Interviewer: The target is the TonB family C-terminal domain from Enterobacterales.

Target sequence: MSGHQGWQSEVHQRIAKTKRYPRAALRYRSTGVSHIKVVLDSRGQVIAASLLNSSGTKILDKEALATISRAAPFPTPPETLLVDGRVEFIAPIVFDTTSI

Starting antibody Fv, each chain numbered sequentially: VH: EVQLVQSGAEVKKPGASVKVSCKASGFLSITFPTHWVRQRPGQGLEWIGWIYELLGFTMFDPKFQGKARITVDASISTAYLELSRLRSDDTAVYYCSRTFLYYWGQGTLVTVSS VL: AVVMTQTPLSLPVTLGQPASISCKSSQSFDDGTIGDDLNWFQQRPGQSPKRLIYLTSYRSSGVPDRFSGSGSGTDFTLKISRVEAEDLGVYYCWQITSISSTFGQGTKLEIK

Structure prediction before any mutation:
């Protein structure tokens, strides 16, 4: 696994581990994908996170942002990915009832 | 070295379509969205839309919805902007940009005249 | 849709003096967003735009420290502590959100 693909995989796994399905969203069977712009510093700390594409449900979107905050620090970004000591990326946060 | 190199100037008639290319080099495998921005003569910057190929996700400014298409050919690291039903007020320089507008192409002049 | 309003649209300056440009967003979000992702761009005549500032206050690589950004929520400011001839051009703010991506109208920085 290359360094970039390995890091992306670690980031995805960290998010998946940290994600929580909100009880209210489960009650209404809400599903979707929130896309969050994330900026990390060179140590993997979150210095910015914002919603770029809604899941369709505010409750899921709020949890997606909370997931990014709780998942910090992320795995240390490879130096080759850093621009001005930071990495910017989009994280999909998937809410799918089949994985509960 | 990180570079975005765009295709050359185009002259089109009203009603035609144009496809502008943006070839990326020096970018690493982690994908950043490709944005398209235009600038009409003597005017400001207008965001058109972006594509995040890794996730299959696009977004457009509402005034370009249905007029613009953004695609990527990953095998040659090239993004494309296609505009249909061109009008004279589509005459502009069209820029591609990556890494949330940190890297910019040199711009492509598209002239639409009868 | 979110509107980004810059003031002034034209800013005559004397070299060596400070300059200040305002950008106001028509909407802010109270949704768990971390940081304000407000960006500033410089466009010199005949050139592609250049990102000066991202995340409100972080200077991009190679940007002189006479440029500074500040603000939060809906109100943001770009300052140049001492204007130099190379700073002449047009300045744009930009923000992308889940409902829009919009540049301000631009502020032309020019000699008095």
């Amino acid at each position: 696994m290359s360094g970039h693909q390995g890091w992306q995989s670690e980031v995805h796994q960290r998010i998946a581990k940290t994600k929580r399905y909100p009880r209210a969203a489960l009650r209404y069977r809400s599903t979707g994908v929130s896309h969050i712009k994330v900026v990390l510093d060179s140590r993997g700390q979150v210095i910015a996170a914002s919603l770029l594409n809604s899941s369709g449900t505010k409750i899921l979107d709020k949890e997606a942002l909370a997931t990014i905050s709780r998942a910090a620090p992320f795995p240390t970004p490879p130096e080759t990915l850093l621009v001005d000591g930071r990495v910017e990326f989009i994280a999909p946060i998937v809410f799918d009832t089949t994985s509960i | 070295e990180v570079q975005l190199v765009q295709s050359g100037a185009e002259v089109k008639k009203p009603g035609a379509s144009v496809k502008v290319s943006c070839k990326a080099s020096g970018f690493l495998s982690i994908t950043f969205p490709t944005h398209w921005v235009r600038q009409r003569p003597g005017q400001g910057l207008e965001w058109i839309g972006w594509i995040y190929e890794l996730l299959g996700f696009t977004m457009f400014d509402p005034k370009f919805q249905g007029k613009a298409r953004i695609t990527v050919d990953a095998s040659i690291s090239t993004a494309y902007l296609e505009l249909s039903r061109l009008r004279s007020d589509d005459t502009a320089v069209y820029y591609c940009s990556r890494t949330f507008l940190y890297y910019w192409g040199q711009g492509t002049l598209v002239t639409v005249s009868s | 849709a979110v509107v980004m309003t810059q003031t002034p649209l034209s800013l005559p300056v004397t070299l060596g003096q400070p300059a200040s440009i305002s950008c106001k967003s028509s909407q802010s979000f109270d949704d768990g967003t971390i940081g304000d992702d407000l960006n500033w761009f410089q466009q010199r005549p005949g050139q592609s735009p250049k990102r000066l500032i991202y995340l409100t206050s972080y200077r991009s690589s190679g940007v002189p420290d006479r440029f500074s950004g500040s603000g939060s929520g809906t109100d943001f400011t770009l300052k140049i502590s001492r204007v130099e001839a190379e700073d002449l051009g047009v300045y744009y703010c930009w923000q992308i959100t889940s409902i829009s991506s919009t540049f301000g109208q631009g502020t032309k920085l020019e000699i008095k």

Designer: All structures and outcomes here come from computation, not experiment.

Interviewer: With H: and L: marking the antibody's heavy and light chains, and target residues unprefixed, is H:W50T worth synthesizing for tighter binding?

Designer: Probably not; predicted binding looks unchanged. The CDR-H2 tryptophan lies against L52 and I90, while threonine makes no lasting contact. H:Y52 picks up L52, which may compensate.

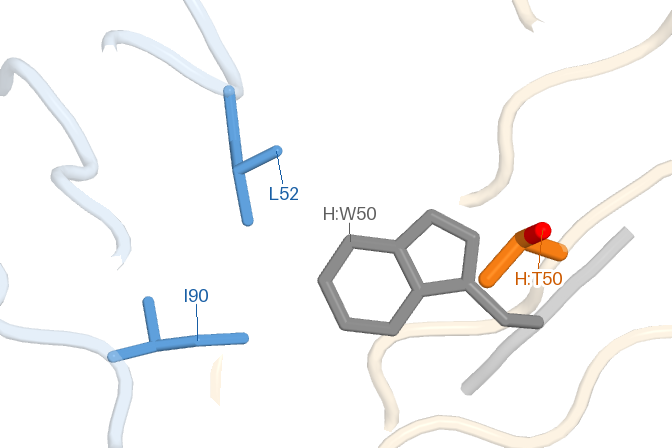
H:W50T near L52 and I90, with the old side chain gray, the new one orange and target residues blue. Here and below, any dashes link polar atoms that lie close in one sampled model; the text follows the consensus of the predictions, so the two can differ.

Interviewer: Is L:S61H with L:S98V worse than the running best?

Designer: No, it is predicted to be equivalent. In CDR-L2, histidine keeps the backbone hydrogen bond to D84 and adds side-chain bonding. In CDR-L3, valine reaches N53 but loses the backbone bond to L51. Gain and loss may cancel.

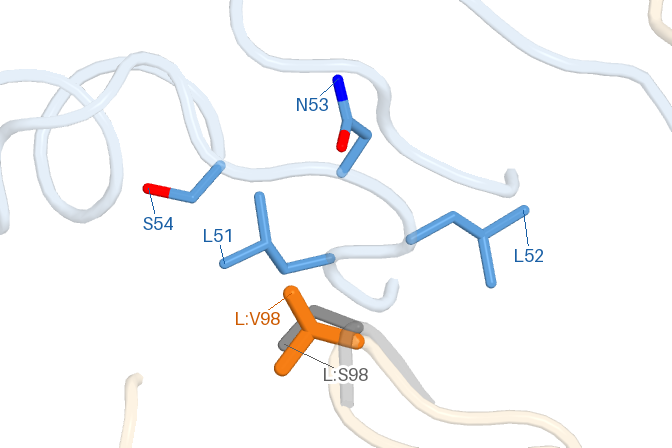
L:S98V near L51, L52 and N53.

Interviewer: Does H:F57M with L:I34A strengthen the hold on the target?

Designer: No, predicted binding gets weaker. Methionine in CDR-H2 keeps N53 and adds H35. In CDR-L1, isoleucine nestles against A48, A49 and S69 and bonds to the A49 backbone, whereas alanine only grazes A48 and A49. That loss is a plausible cause, but the mutations aren't separated.

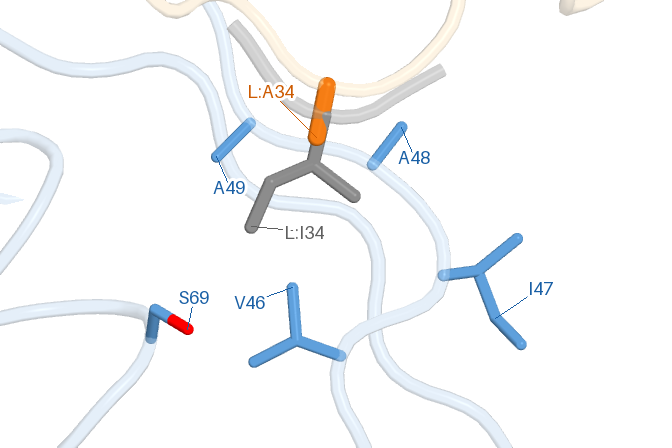
L:I34A near A48, A49 and S69.

Interviewer: Give me a call on H:Y52L: keep, cut, or indifferent?

Designer: Keep; predicted binding improves, making this the running best. Both residues touch I90 from CDR-H2, and H:F100 now reaches F89. A smaller aliphatic side chain may fit this hydrophobic strand better, though some contacts elsewhere disappear.

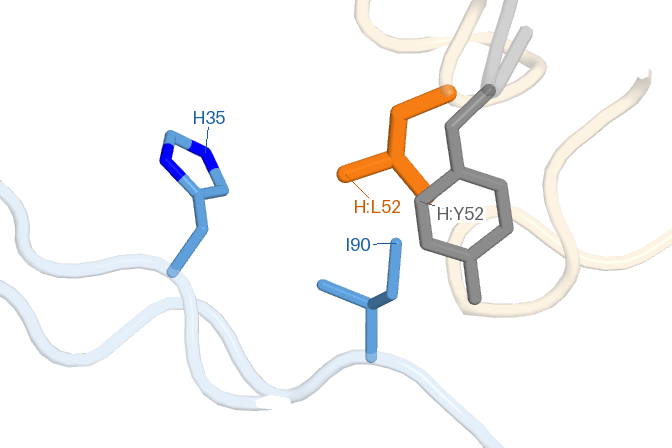
H:Y52L near H35 and I90.

Interviewer: Suppose L:D30N were introduced. What would happen?

Designer: Little change in binding is expected. Aspartate and asparagine both rest against L51 from CDR-L1, suggesting that this contact doesn't need the charge.

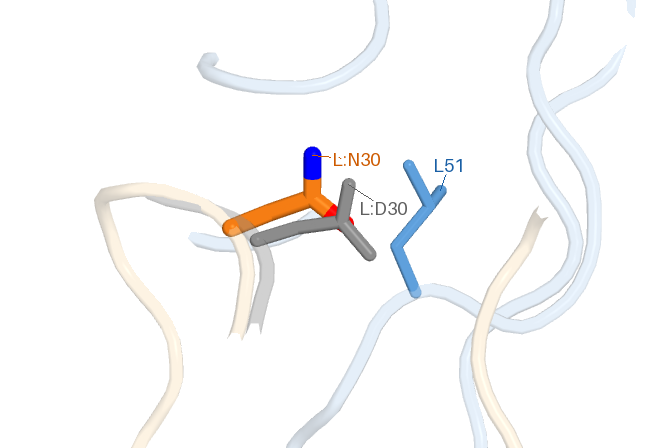
L:D30N beside L51.

Interviewer: Is L:T33W worth synthesizing?

Designer: No, it is predicted to bind worse. Tryptophan touches S50 just as threonine does, so its bulk adds no partner. L:D30 also leaves L51, hinting that the large ring disturbs CDR-L1.

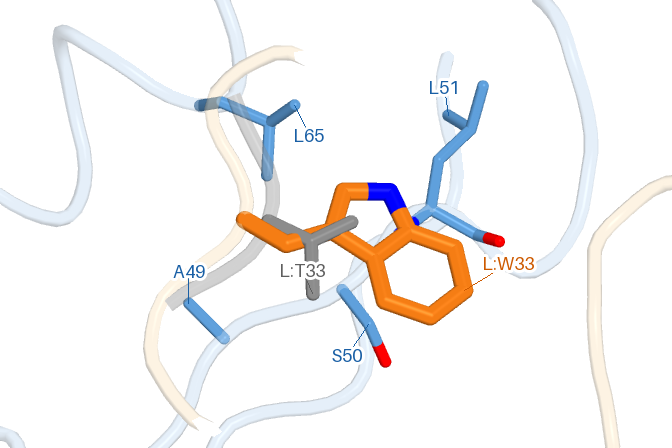
L:T33W near A49, S50 and L51.

Interviewer: Is L:D37Y worse than the running best?

Designer: Yes, it is predicted to be far worse. This CDR-L1 aspartate forms a salt bridge with K37. Tyrosine touches S50 instead, and losing the lysine's charge partner is the likely cost.

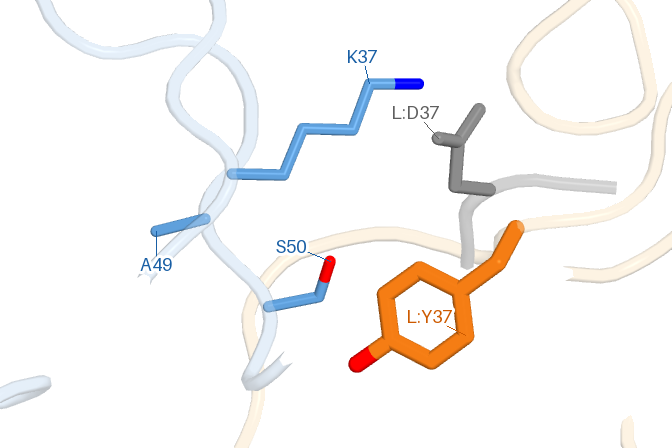
L:D37Y near K37 and S50.

Interviewer: Does L:L55M strengthen the hold?

Designer: No, modelled binding gets much weaker. The CDR-L2 leucine sits against V39 and A48; methionine keeps both and adds I47, so those contacts don't explain the drop. Branched leucine may fit better, and L:D37 now lies near the like-charged E88.

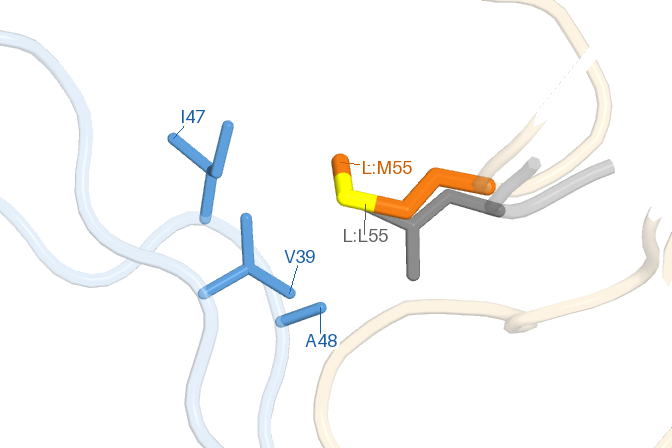
L:L55M near V39, I47 and A48.

Interviewer: Your call on L:Y58E?

Designer: Indifferent; predicted binding is flat. The CDR-L2 tyrosine lies across I47 and R86. Glutamate trades that for a salt bridge to R86, while L:Y54 loses its packing against that arginine. It looks like an even exchange.

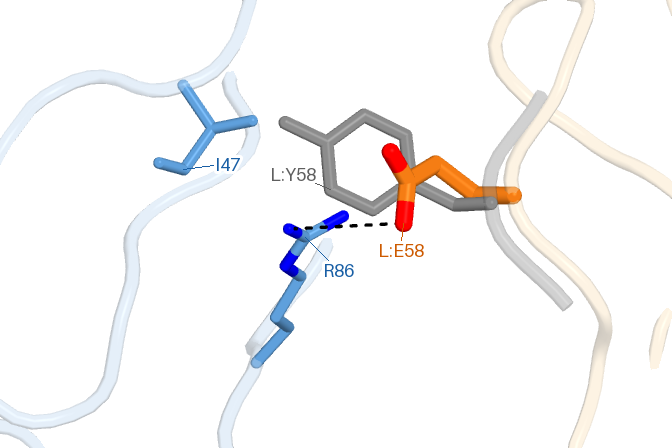
L:Y58E near I47 and R86.

Interviewer: What would happen with L:R59F?

Designer: Predicted binding would stay much the same. Either side chain only brushes D84 from CDR-L2, so the chemistry seems to matter little.

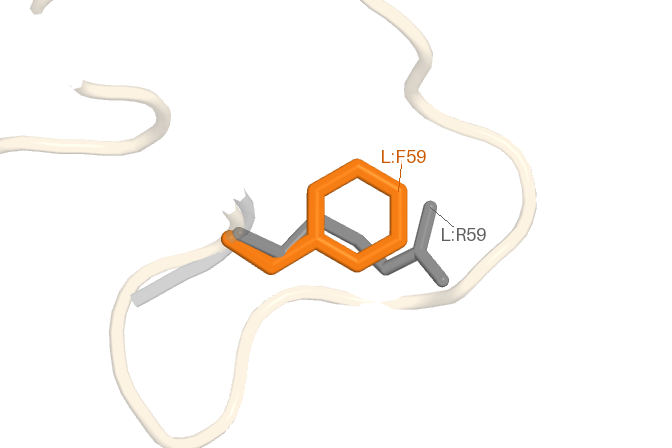
L:R59F, with no target residue close enough to draw.

Interviewer: Is H:F27W with H:L52Y worth making?

Designer: No, it is expected to bind worse. In CDR-H1, phenylalanine rests against the target's helical H4, while tryptophan only skims H4 and T80. The restored tyrosine keeps I90 and adds H35. Leucine has already beaten it as a single mutation, so it probably contributes; the tryptophan's share is unknown.

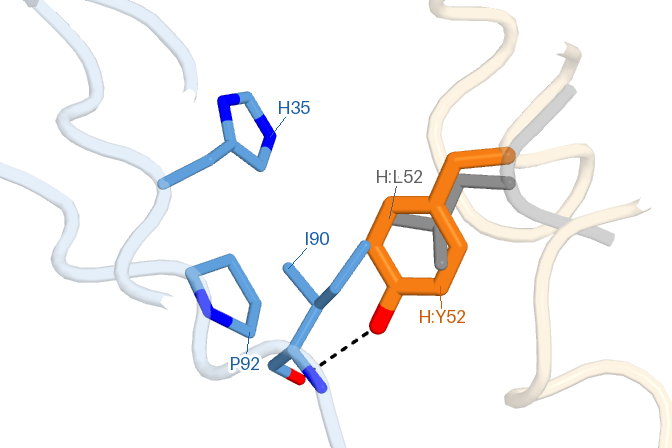
H:L52Y near H35, I90 and P92.

Interviewer: Is L:D30F with L:T97S worse than the running best?

Designer: No, it is predicted to be better, and becomes the running best. Phenylalanine gives up the aspartate's L51 contact with no stable replacement, and serine in CDR-L3 grazes L51 and L52 as threonine does. The benefit may be indirect: H:F32 gains L81, H:M59 gains N53, L:S98 regains L52, and L:R51 no longer crowds the like-charged K37. Neither mutation can take the credit alone.

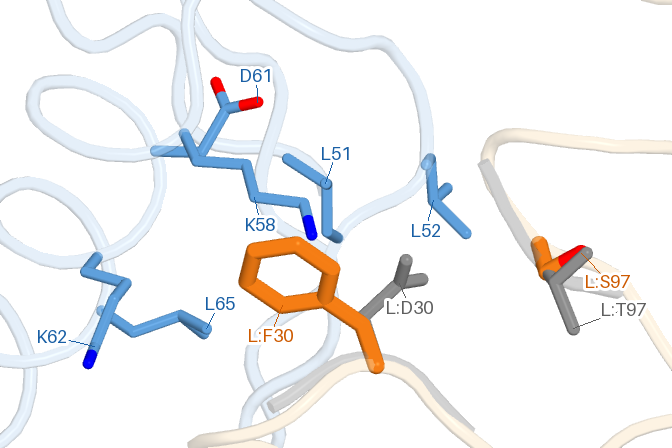
L:D30F and L:T97S near L51, L52, K58 and L65.

Interviewer: Does L:S97G strengthen the hold?

Designer: No, predicted binding stays roughly where it was. Glycine, like serine, is only marginally in touch with L51 and L52, so the hydroxyl seems dispensable.

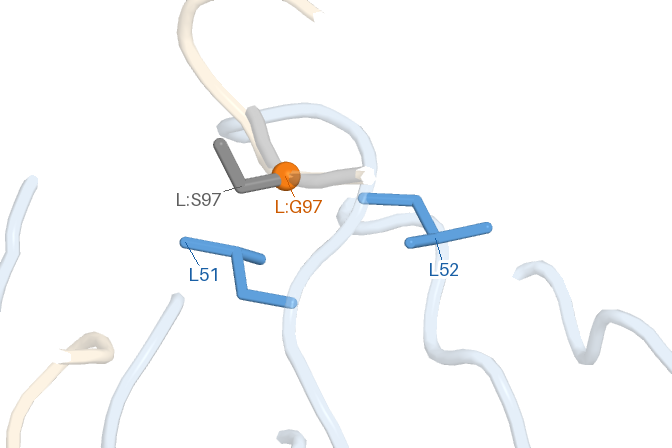
L:S97G near L51 and L52.

Interviewer: Keep, cut, or indifferent on H:F57S?

Designer: Keep; predicted binding improves, giving a new running best. Phenylalanine leans on H35 and N53. Serine lets go of N53 but hydrogen-bonds to H35, and neighboring H:L52 and H:L54 reach P92. A small polar residue may suit the histidine and let CDR-H2 settle closer.

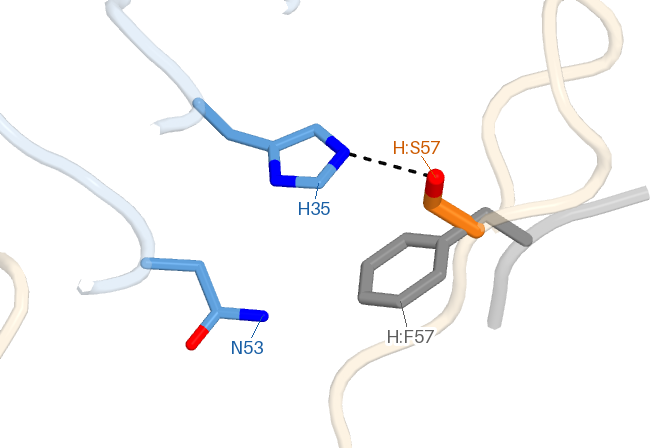
H:F57S near H35 and N53.

Interviewer: Suppose L:D31S were introduced?

Designer: Modelled binding would hardly change. The CDR-L1 aspartate touches L51 and shares a backbone hydrogen bond with it, while serine merely brushes L65. L:Y54 regains contact with E88, but it is unclear why the loss costs so little.

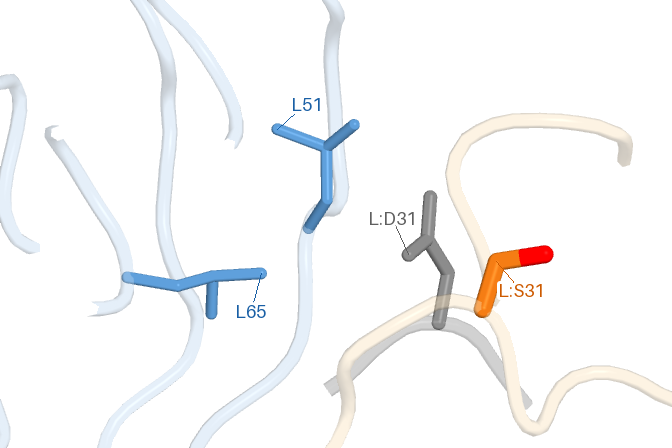
L:D31S near L51 and L65.

Interviewer: Is L:T33S worth synthesizing?

Designer: Probably not; predicted binding looks unchanged. Threonine at this stage has a backbone bond to A49, which serine exchanges for contact with S50. Given the tryptophan result, this position seems to prefer small residues.

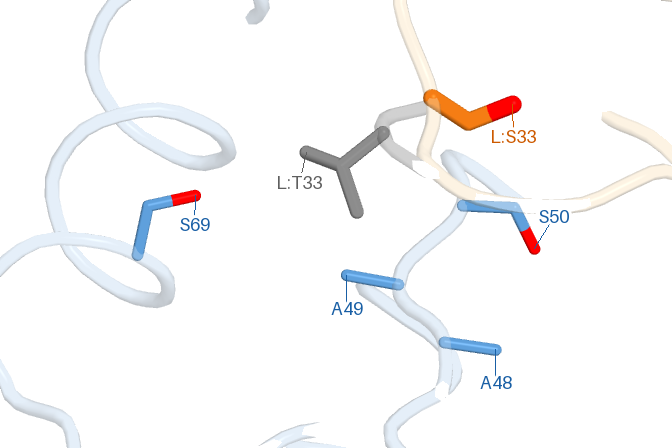
L:T33S near A49 and S50.

Interviewer: Is H:S29K worse than the running best?

Designer: Yes, it is predicted to be worse. The CDR-H1 serine grazes Q8 and L81, and lysine only Q8. H:T31 also loses F89, so the long, charged side chain may unsettle the loop.

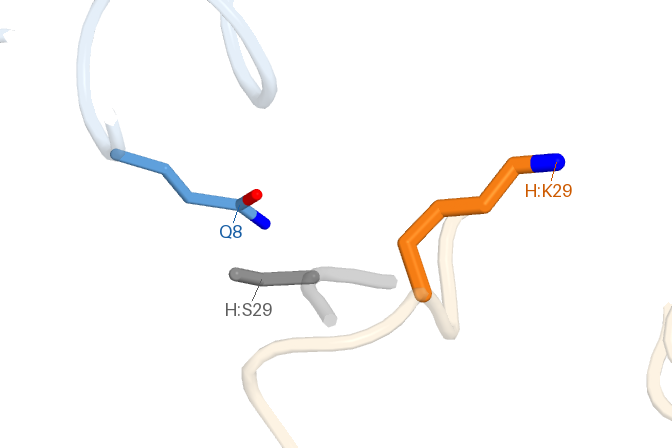
H:S29K beside Q8.

Interviewer: Which design is best overall?

Designer: The one carrying H:Y52L, H:F57S, L:D30F and L:T97S. It is predicted to bind far better than the start, with a confidently modelled interface.

Its sequences: VH: EVQLVQSGAEVKKPGASVKVSCKASGFLSITFPTHWVRQRPGQGLEWIGWILELLGSTMFDPKFQGKARITVDASISTAYLELSRLRSDDTAVYYCSRTFLYYWGQGTLVTVSS VL: AVVMTQTPLSLPVTLGQPASISCKSSQSFFDGTIGDDLNWFQQRPGQSPKRLIYLTSYRSSGVPDRFSGSGSGTDFTLKISRVEAEDLGVYYCWQISSISSTFGQGTKLEIK

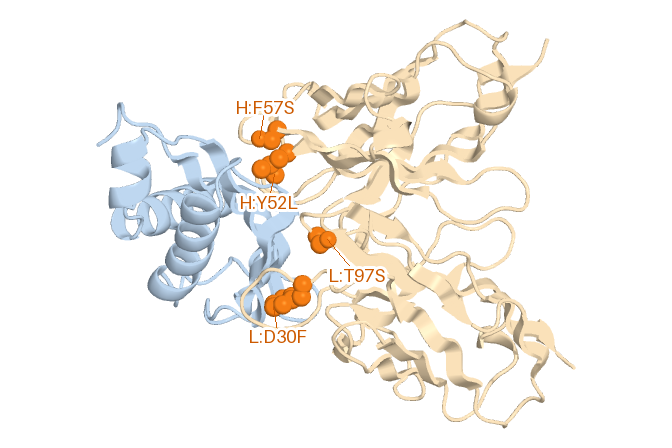
The final complex, with the target pale blue, the binder pale orange and side chains that differ from the start as orange spheres.

Interviewer: What does this target want from a binder?

Designer: The predictions favor hydrophobic cover over its strands, supported by paired charges. On the heavy chain, H:F100 spans K37, L52 and E88 through I90, and H:F32 meets L81, V87 and F89, though neither is tested by mutation. Leucine is preferred to tyrosine at H:52, beside I90 and P92, and a small hydrogen-bonding serine suits H:57, beside H35.

On the light chain, the strongest predicted preferences are aspartate at L:37, facing K37, and leucine at L:55, against V39 and A48. L:R51 and L:Y54, also untested, supply a salt bridge to E88 and a hydrogen bond to R86. Backbone bonds run along A49 and L51, although some can be traded away.

The predictions argue against bulk at L:33, lysine at H:29, methionine at L:55 and breaking the K37 salt bridge. More tentatively, they discourage pairing alanine at L:34 with methionine at H:57. Extra contacts alone don't ensure better predicted binding.